A binder for this site has to cover an oily patch of leucine, methionine, valine and isoleucine side chains while also accommodating the arginines and exposed loop backbone around it. The target is a DUF1997 domain-containing protein from Chloroflexota. Every structure and binding effect described here is computed, not measured.

Target sequence: MITLNGTIQRKFYFPADLLTTLIYFSDLSRVTYLLPHISVIEAYSSDRVRIRYQTVELGAYTINIICDLDSVTDLDKHEIIIVPLSDCSEVTPEATLNATTAYGYYTSTARLFPEEDGTGIDYHFEFKSSLLRPRGLRMMPKRVIDRIAQSISLGRVEEIAEGFMENAIEAFDDWRADQPRDLVEQWLAARGREPVDAQGRRLK

Starting minibinder, 84 residues: PTEKEKLVMTLFLAVPQLAAPRIERALDQGDMKQLAKVMQQIAYRNEEVEERVAAAKGSVEETEKEVLKWIKEQAAKNAAADKQ

Two binder helices form the interface. Helix 1 runs along the target's Met139 to Pro141 loop segment and the helix bearing Arg143, Val144, Arg147 and Ile148. Helix 2 covers target Leu58 to Tyr61 and reaches target Leu97. All mutations are in the binder, and each mutant is built on and compared with the best design so far.

## Mutant 1

Ile23 to Val shortens a helix 1 side chain that touches target Met140, Val144 and Ile148. Predicted affinity increases, and Val23 is carried forward. Valine keeps the Val144 and Ile148 contacts, binder Pro16 gains target Met139, and binder positions 23 and 39 both leave Met140. The smaller residue may let the helix settle more comfortably.

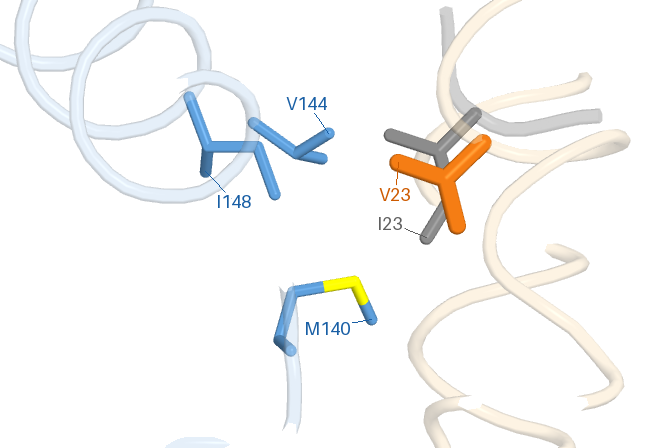
Ile23 to Val, with the old side chain gray, the new one orange, and target Met140, Val144 and Ile148 blue. Dashes in these pictures mark polar contacts in a single prediction; the text goes by what most predictions agree on, which may be fewer bonds.

## Mutant 2

Leu13 to Tyr puts a ring where helix 1 leans on target Met139. Computed binding is essentially unchanged, so leucine stays. Tyrosine meets the same methionine, while binder Met9 gains target Arg138 and binder Gln17 loses Met139, possibly an even trade.

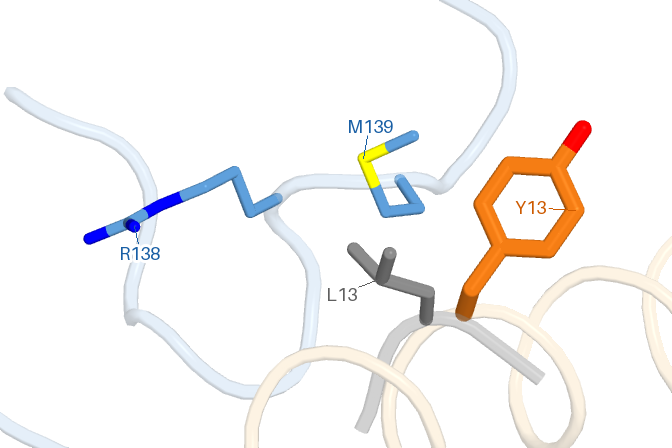
Leu13 to Tyr beside target Arg138 and Met139.

## Mutant 3

Glu24 to Trp comes with Glu50 to Arg. On helix 1, Glu24 forms a salt bridge with target Arg143 and touches Val144; on helix 2, Glu50 grazes target Leu97. The modelled interaction gets much weaker, and the binder cannot be placed reliably. Removing acids near an arginine-rich surface is a plausible cause, though neither mutation is tested alone.

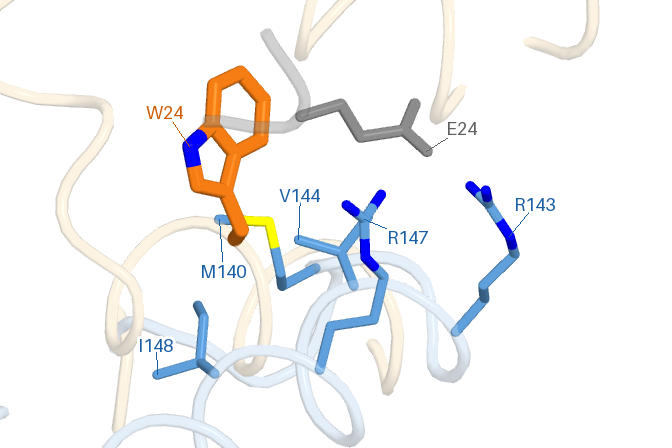
Glu24 to Trp, overlaid on the earlier pose, near target Arg143, Val144 and Arg147.

## Mutant 4

Met39 to Phe alters a central helix 2 residue that contacts target Leu58, Tyr61, Leu137 and Ile148. Computed binding goes down. The ring keeps those partners and adds target Met140, but the backbone of binder Ala43 loses its hydrogen bond to Tyr61. A rigid ring probably fits here less easily than flexible methionine.

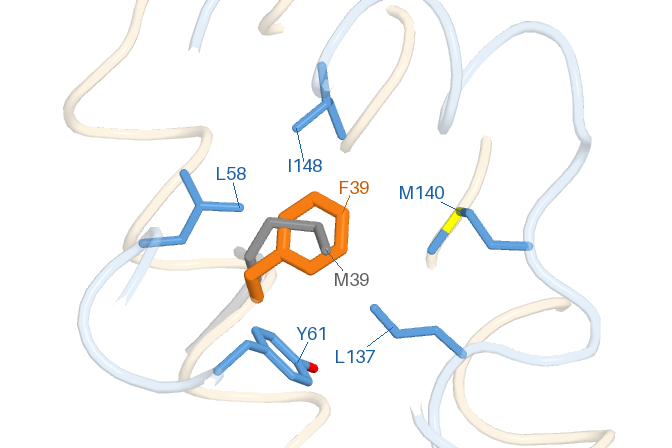
Met39 to Phe among target Leu58, Tyr61, Leu137, Met140 and Ile148.

## Mutant 5

Leu27 to Ala trims a helix 1 contact with target Arg147 and Ile148, while Ala36 to Leu enlarges a helix 2 contact with target Leu58. Predicted affinity decreases sharply, leaving no trustworthy complex to inspect. The first could leave a cavity and the second could cause crowding.

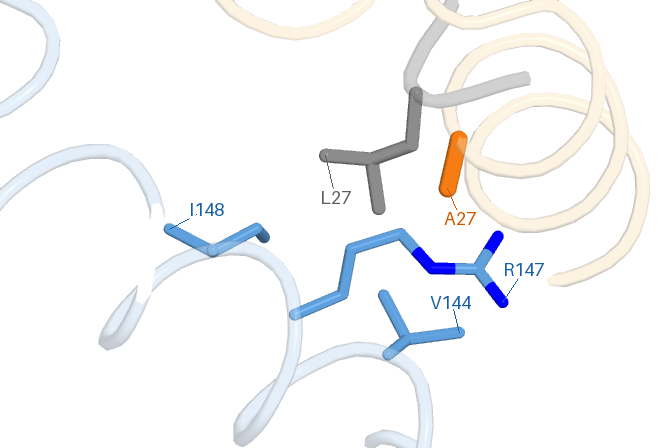
Leu27 to Ala opposite target Val144, Arg147 and Ile148.

## Mutant 6

Gln17 to Phe and Leu35 to Asn replace residues touching target Met139 and Leu58, respectively. Together they are expected to reduce affinity greatly, and the binding geometry becomes uncertain. A polar amide against Leu58 may be costly to strip of water, but the phenylalanine could also be responsible.

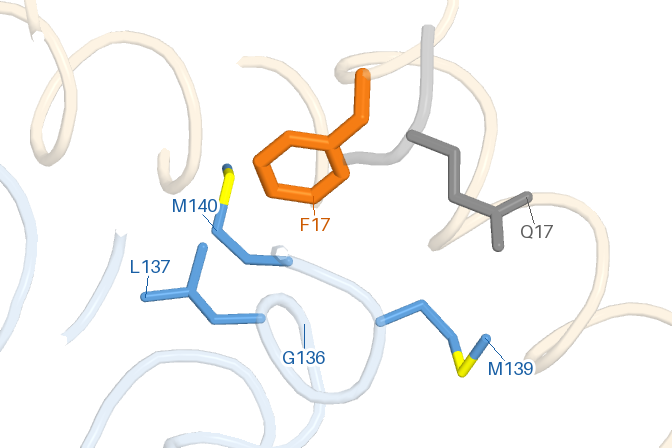
Gln17 to Phe, overlaid on the earlier pose, near target Gly136, Leu137, Met139 and Met140.

## Mutant 7

Phe12 to Ser removes a ring lying against target Leu97, and Ala20 to Ile adds bulk beside target Pro141. Predicted affinity holds about level, and neither is kept. Ser12 has no lasting partner, Ile20 still meets Pro141, and binder Gln17 loses target Met139. Either both helix 1 positions are tolerant or the effects cancel.

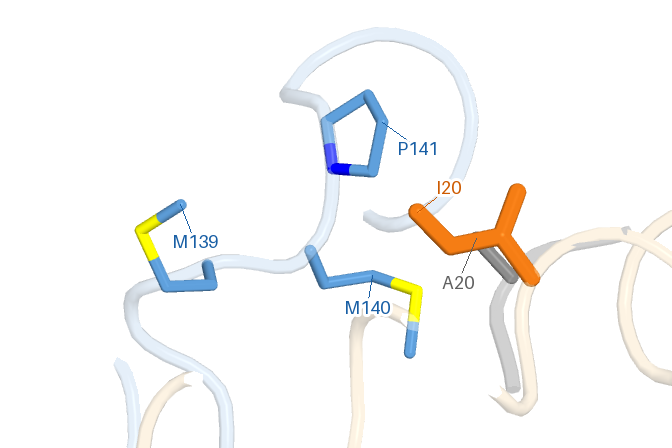
Ala20 to Ile beside target Met139, Met140 and Pro141.

## Mutant 8

Leu27 to Phe enlarges the side chain resting on target Arg147 and Ile148. The modelled interaction gets weaker. Both contacts survive, but binder Val23 separates from Ile148, and binder Asn46 loses a hydrogen bond to the target's Gly136 backbone. The ring seems to displace other parts of the interface.

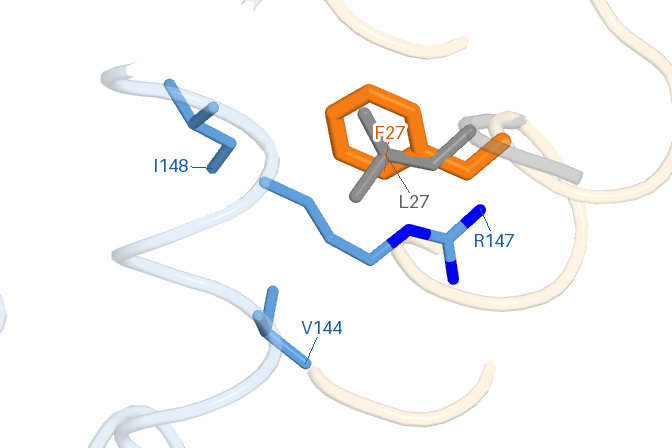
Leu27 to Phe against target Val144, Arg147 and Ile148.

## Mutant 9

Glu50 to Val removes a charge that only brushes target Leu97. Computed binding hardly moves, so glutamate remains. Valine finds no consistent contact, suggesting that this peripheral position contributes little in this design.

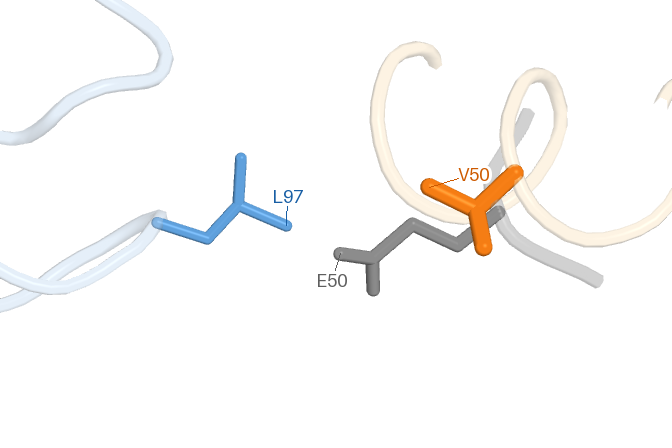
Glu50 to Val near target Leu97.

## Mutant 10

Ala36 to Phe places a large ring where a methyl group meets target Leu58. Predicted affinity decreases. Phenylalanine still touches Leu58, but binder Gln40 loses its hydrogen bond to that residue's backbone. Crowding is a likely explanation, with the lost bond perhaps only a symptom.

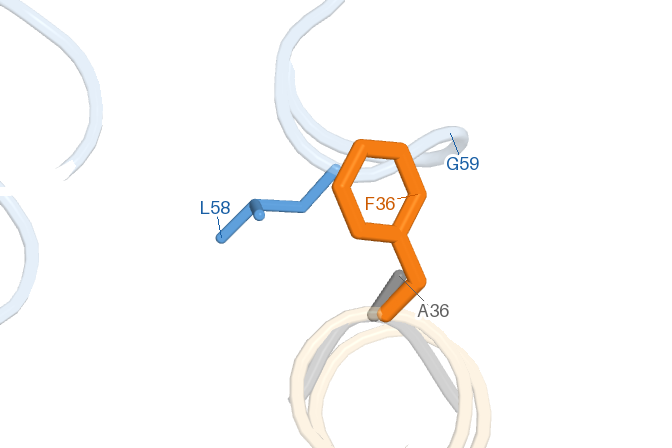
Ala36 to Phe beside target Leu58 and Gly59.

## Mutant 11

Leu35 to Phe and Glu47 to Asp both lie on helix 2, where Leu35 contacts target Leu58 and Glu47 hydrogen bonds to target Asn98. Computed binding goes down steeply, without a dependable bound arrangement. The ring may be too bulky or aspartate too short; the pair cannot distinguish these.

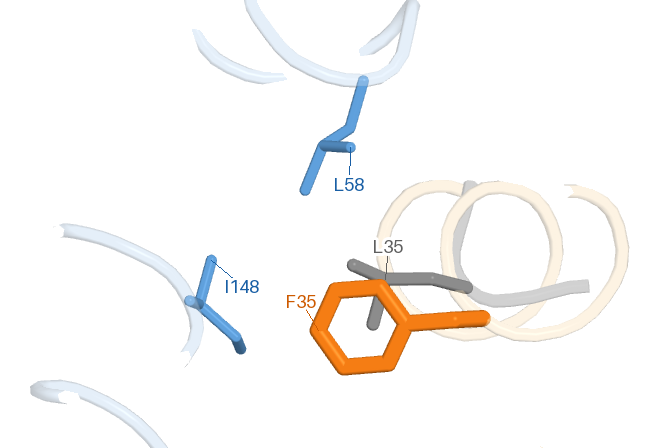
Leu35 to Phe, overlaid on the earlier pose, with target Leu58 and Ile148.

## Mutant 12

Met39 to Trp puts the largest side chain among target Leu58, Tyr61, Leu137 and Ile148. The modelled interaction gets far weaker, and no convincing placement emerges. The penalty grows from phenylalanine to tryptophan, which suggests limited room for rigid bulk.

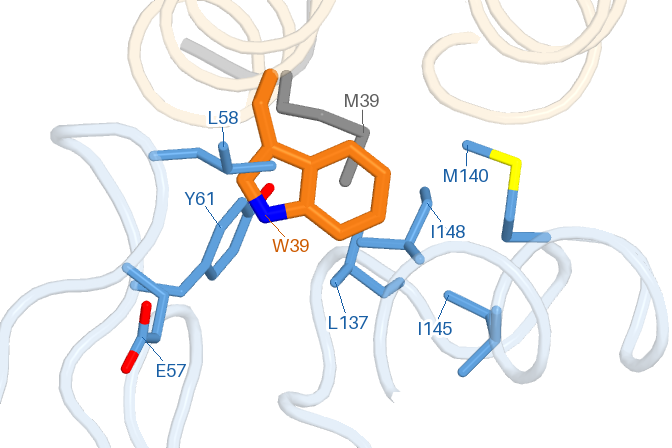
Met39 to Trp among target Leu58, Tyr61, Leu137, Met140 and Ile148.

## Mutant 13

Pro16 to Asn replaces a helix 1 residue touching target Met139 and Met140, and Glu47 to Lys replaces the hydrogen bond partner of target Asn98. Predicted affinity increases greatly, and both join the best design so far.

Asn16 retains the methionine contacts and hydrogen bonds to the target's Gly136 backbone, while Lys47 lies against target Leu97. Binder Met9 gains target Met139, and binder Phe12 gains target Arg135 and Gly136, although binder Gln17 and Asn46 give up their packing against Met139 and Leu97, respectively. Asparagine can donate a hydrogen bond that proline cannot, and lysine's long hydrocarbon stem suits a leucine neighbour. Either or both could explain the gain.

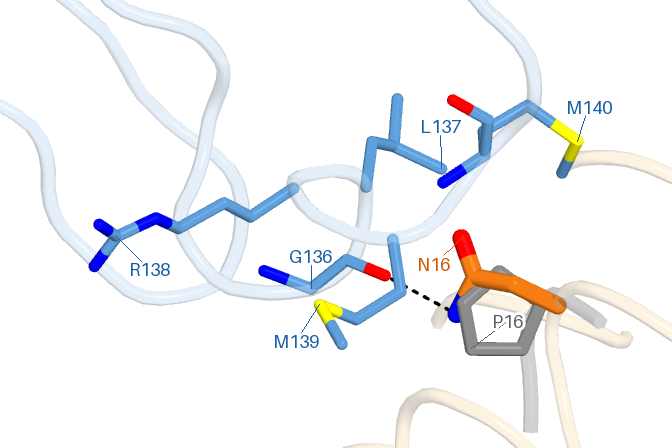
Pro16 to Asn along the target loop from Gly136 to Met140.

## Mutant 14

Val23 to Trp greatly enlarges the residue facing target Val144 and Ile148. This is expected to reduce affinity. Tryptophan keeps Val144 but trades Ile148 for target Met140 and Pro141. Binder Asn16 loses its Gly136 hydrogen bond and Met139 contact, and binder Ala20 leaves Pro141, as though the ring wedges the helix off the loop.

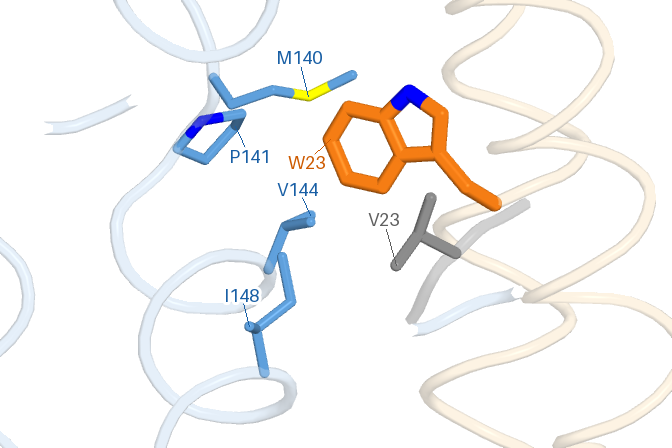
Val23 to Trp with target Met140, Pro141, Val144 and Ile148.

## Mutant 15

Leu13 to Gly deletes a side chain touching target Met139, and Ala36 to Ser adds a hydroxyl beside target Leu58. Computed binding stays about the same, and neither is adopted. Gly13 only skims Met139, which binder Met9 also leaves, while binder Asn16 gains a hydrogen bond to its backbone. Ser36 bonds to the Leu58 backbone as binder Gln40 loses its own bond there and its contact with target Ala60. The gains and losses may simply balance.

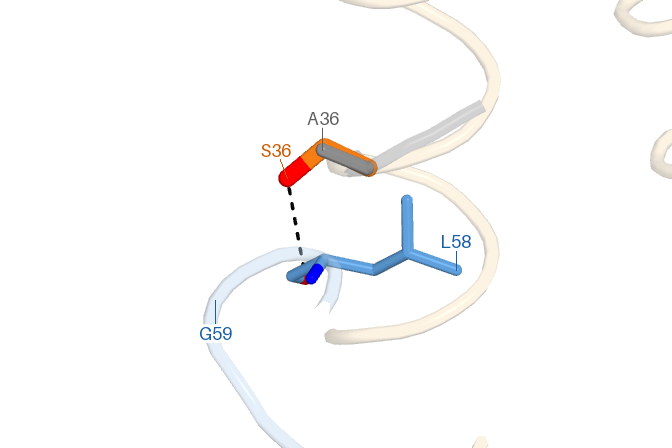
Ala36 to Ser beside target Leu58 and Gly59.

## Mutant 16

Met9 to Glu and Phe12 to Asp introduce acids into helix 1. Met9 touches target Arg138 and Met139, and Phe12 touches target Leu97, Arg135 and Gly136. The modelled interaction gets weaker. Glu9 forms a salt bridge with Arg138, but Asp12 makes only glancing contacts, and binder Ala20, Gln40 and Ala43 lose interactions with target Pro141, Ala60 and Tyr61, respectively. An exposed charge pair apparently does not repay the lost nonpolar contact.

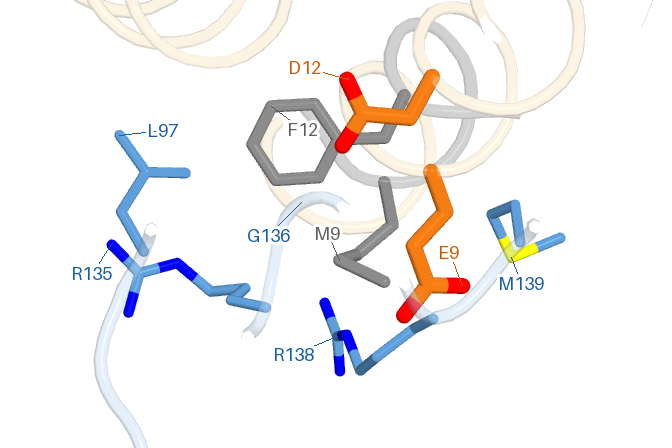
Met9 to Glu and Phe12 to Asp with target Leu97, Arg135, Gly136, Arg138 and Met139.

## What the predictions favor

The best design overall is mutant 13, carrying Pro16 to Asn, Ile23 to Val and Glu47 to Lys. Its predicted affinity is much higher than the starting design's, and its interface is modelled with confidence.

Final sequence: PTEKEKLVMTLFLAVNQLAAPRVERALDQGDMKQLAKVMQQIAYRNKEVEERVAAAKGSVEETEKEVLKWIKEQAAKNAAADKQ

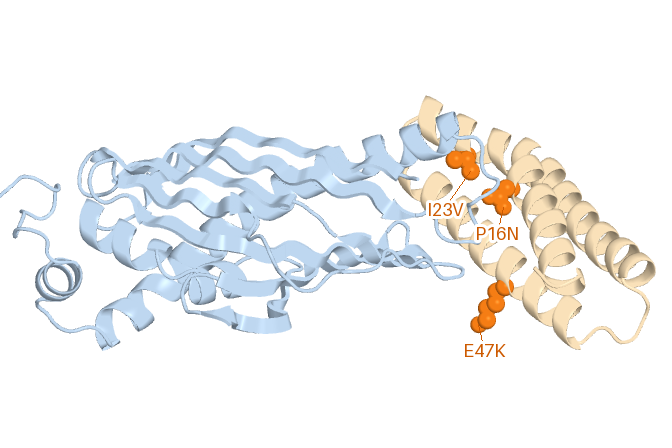
The final complex, with the target pale blue, the binder pale orange and side chains that differ from the start as orange spheres.

The predictions favor a core of modestly sized nonpolar side chains: binder Val23 and Leu27 against the target helix around Ile148, flexible Met39 between target Tyr61 and Leu137, and Leu35 plus a small residue at 36 beside target Leu58.

Around that core, they favor binder Asn16 and Lys47 as a pair, with Met9 and Phe12 covering the target loops. Binder Asn16, Gln40 and Asn46 offer amides to target backbone, and binder Glu24 and Asp28 offer acids to target Arg143 and Arg147, although none of these polar contacts is tested in isolation.

Binder positions 13 and 50 tolerate some variation. The main thing to avoid is aromatic bulk at 23, 27, 36 or 39, each of which lowers computed binding on its own. Paired mutations also suggest caution about removing the acid at 24, shrinking 27, replacing Leu35, or making 9 and 12 acidic.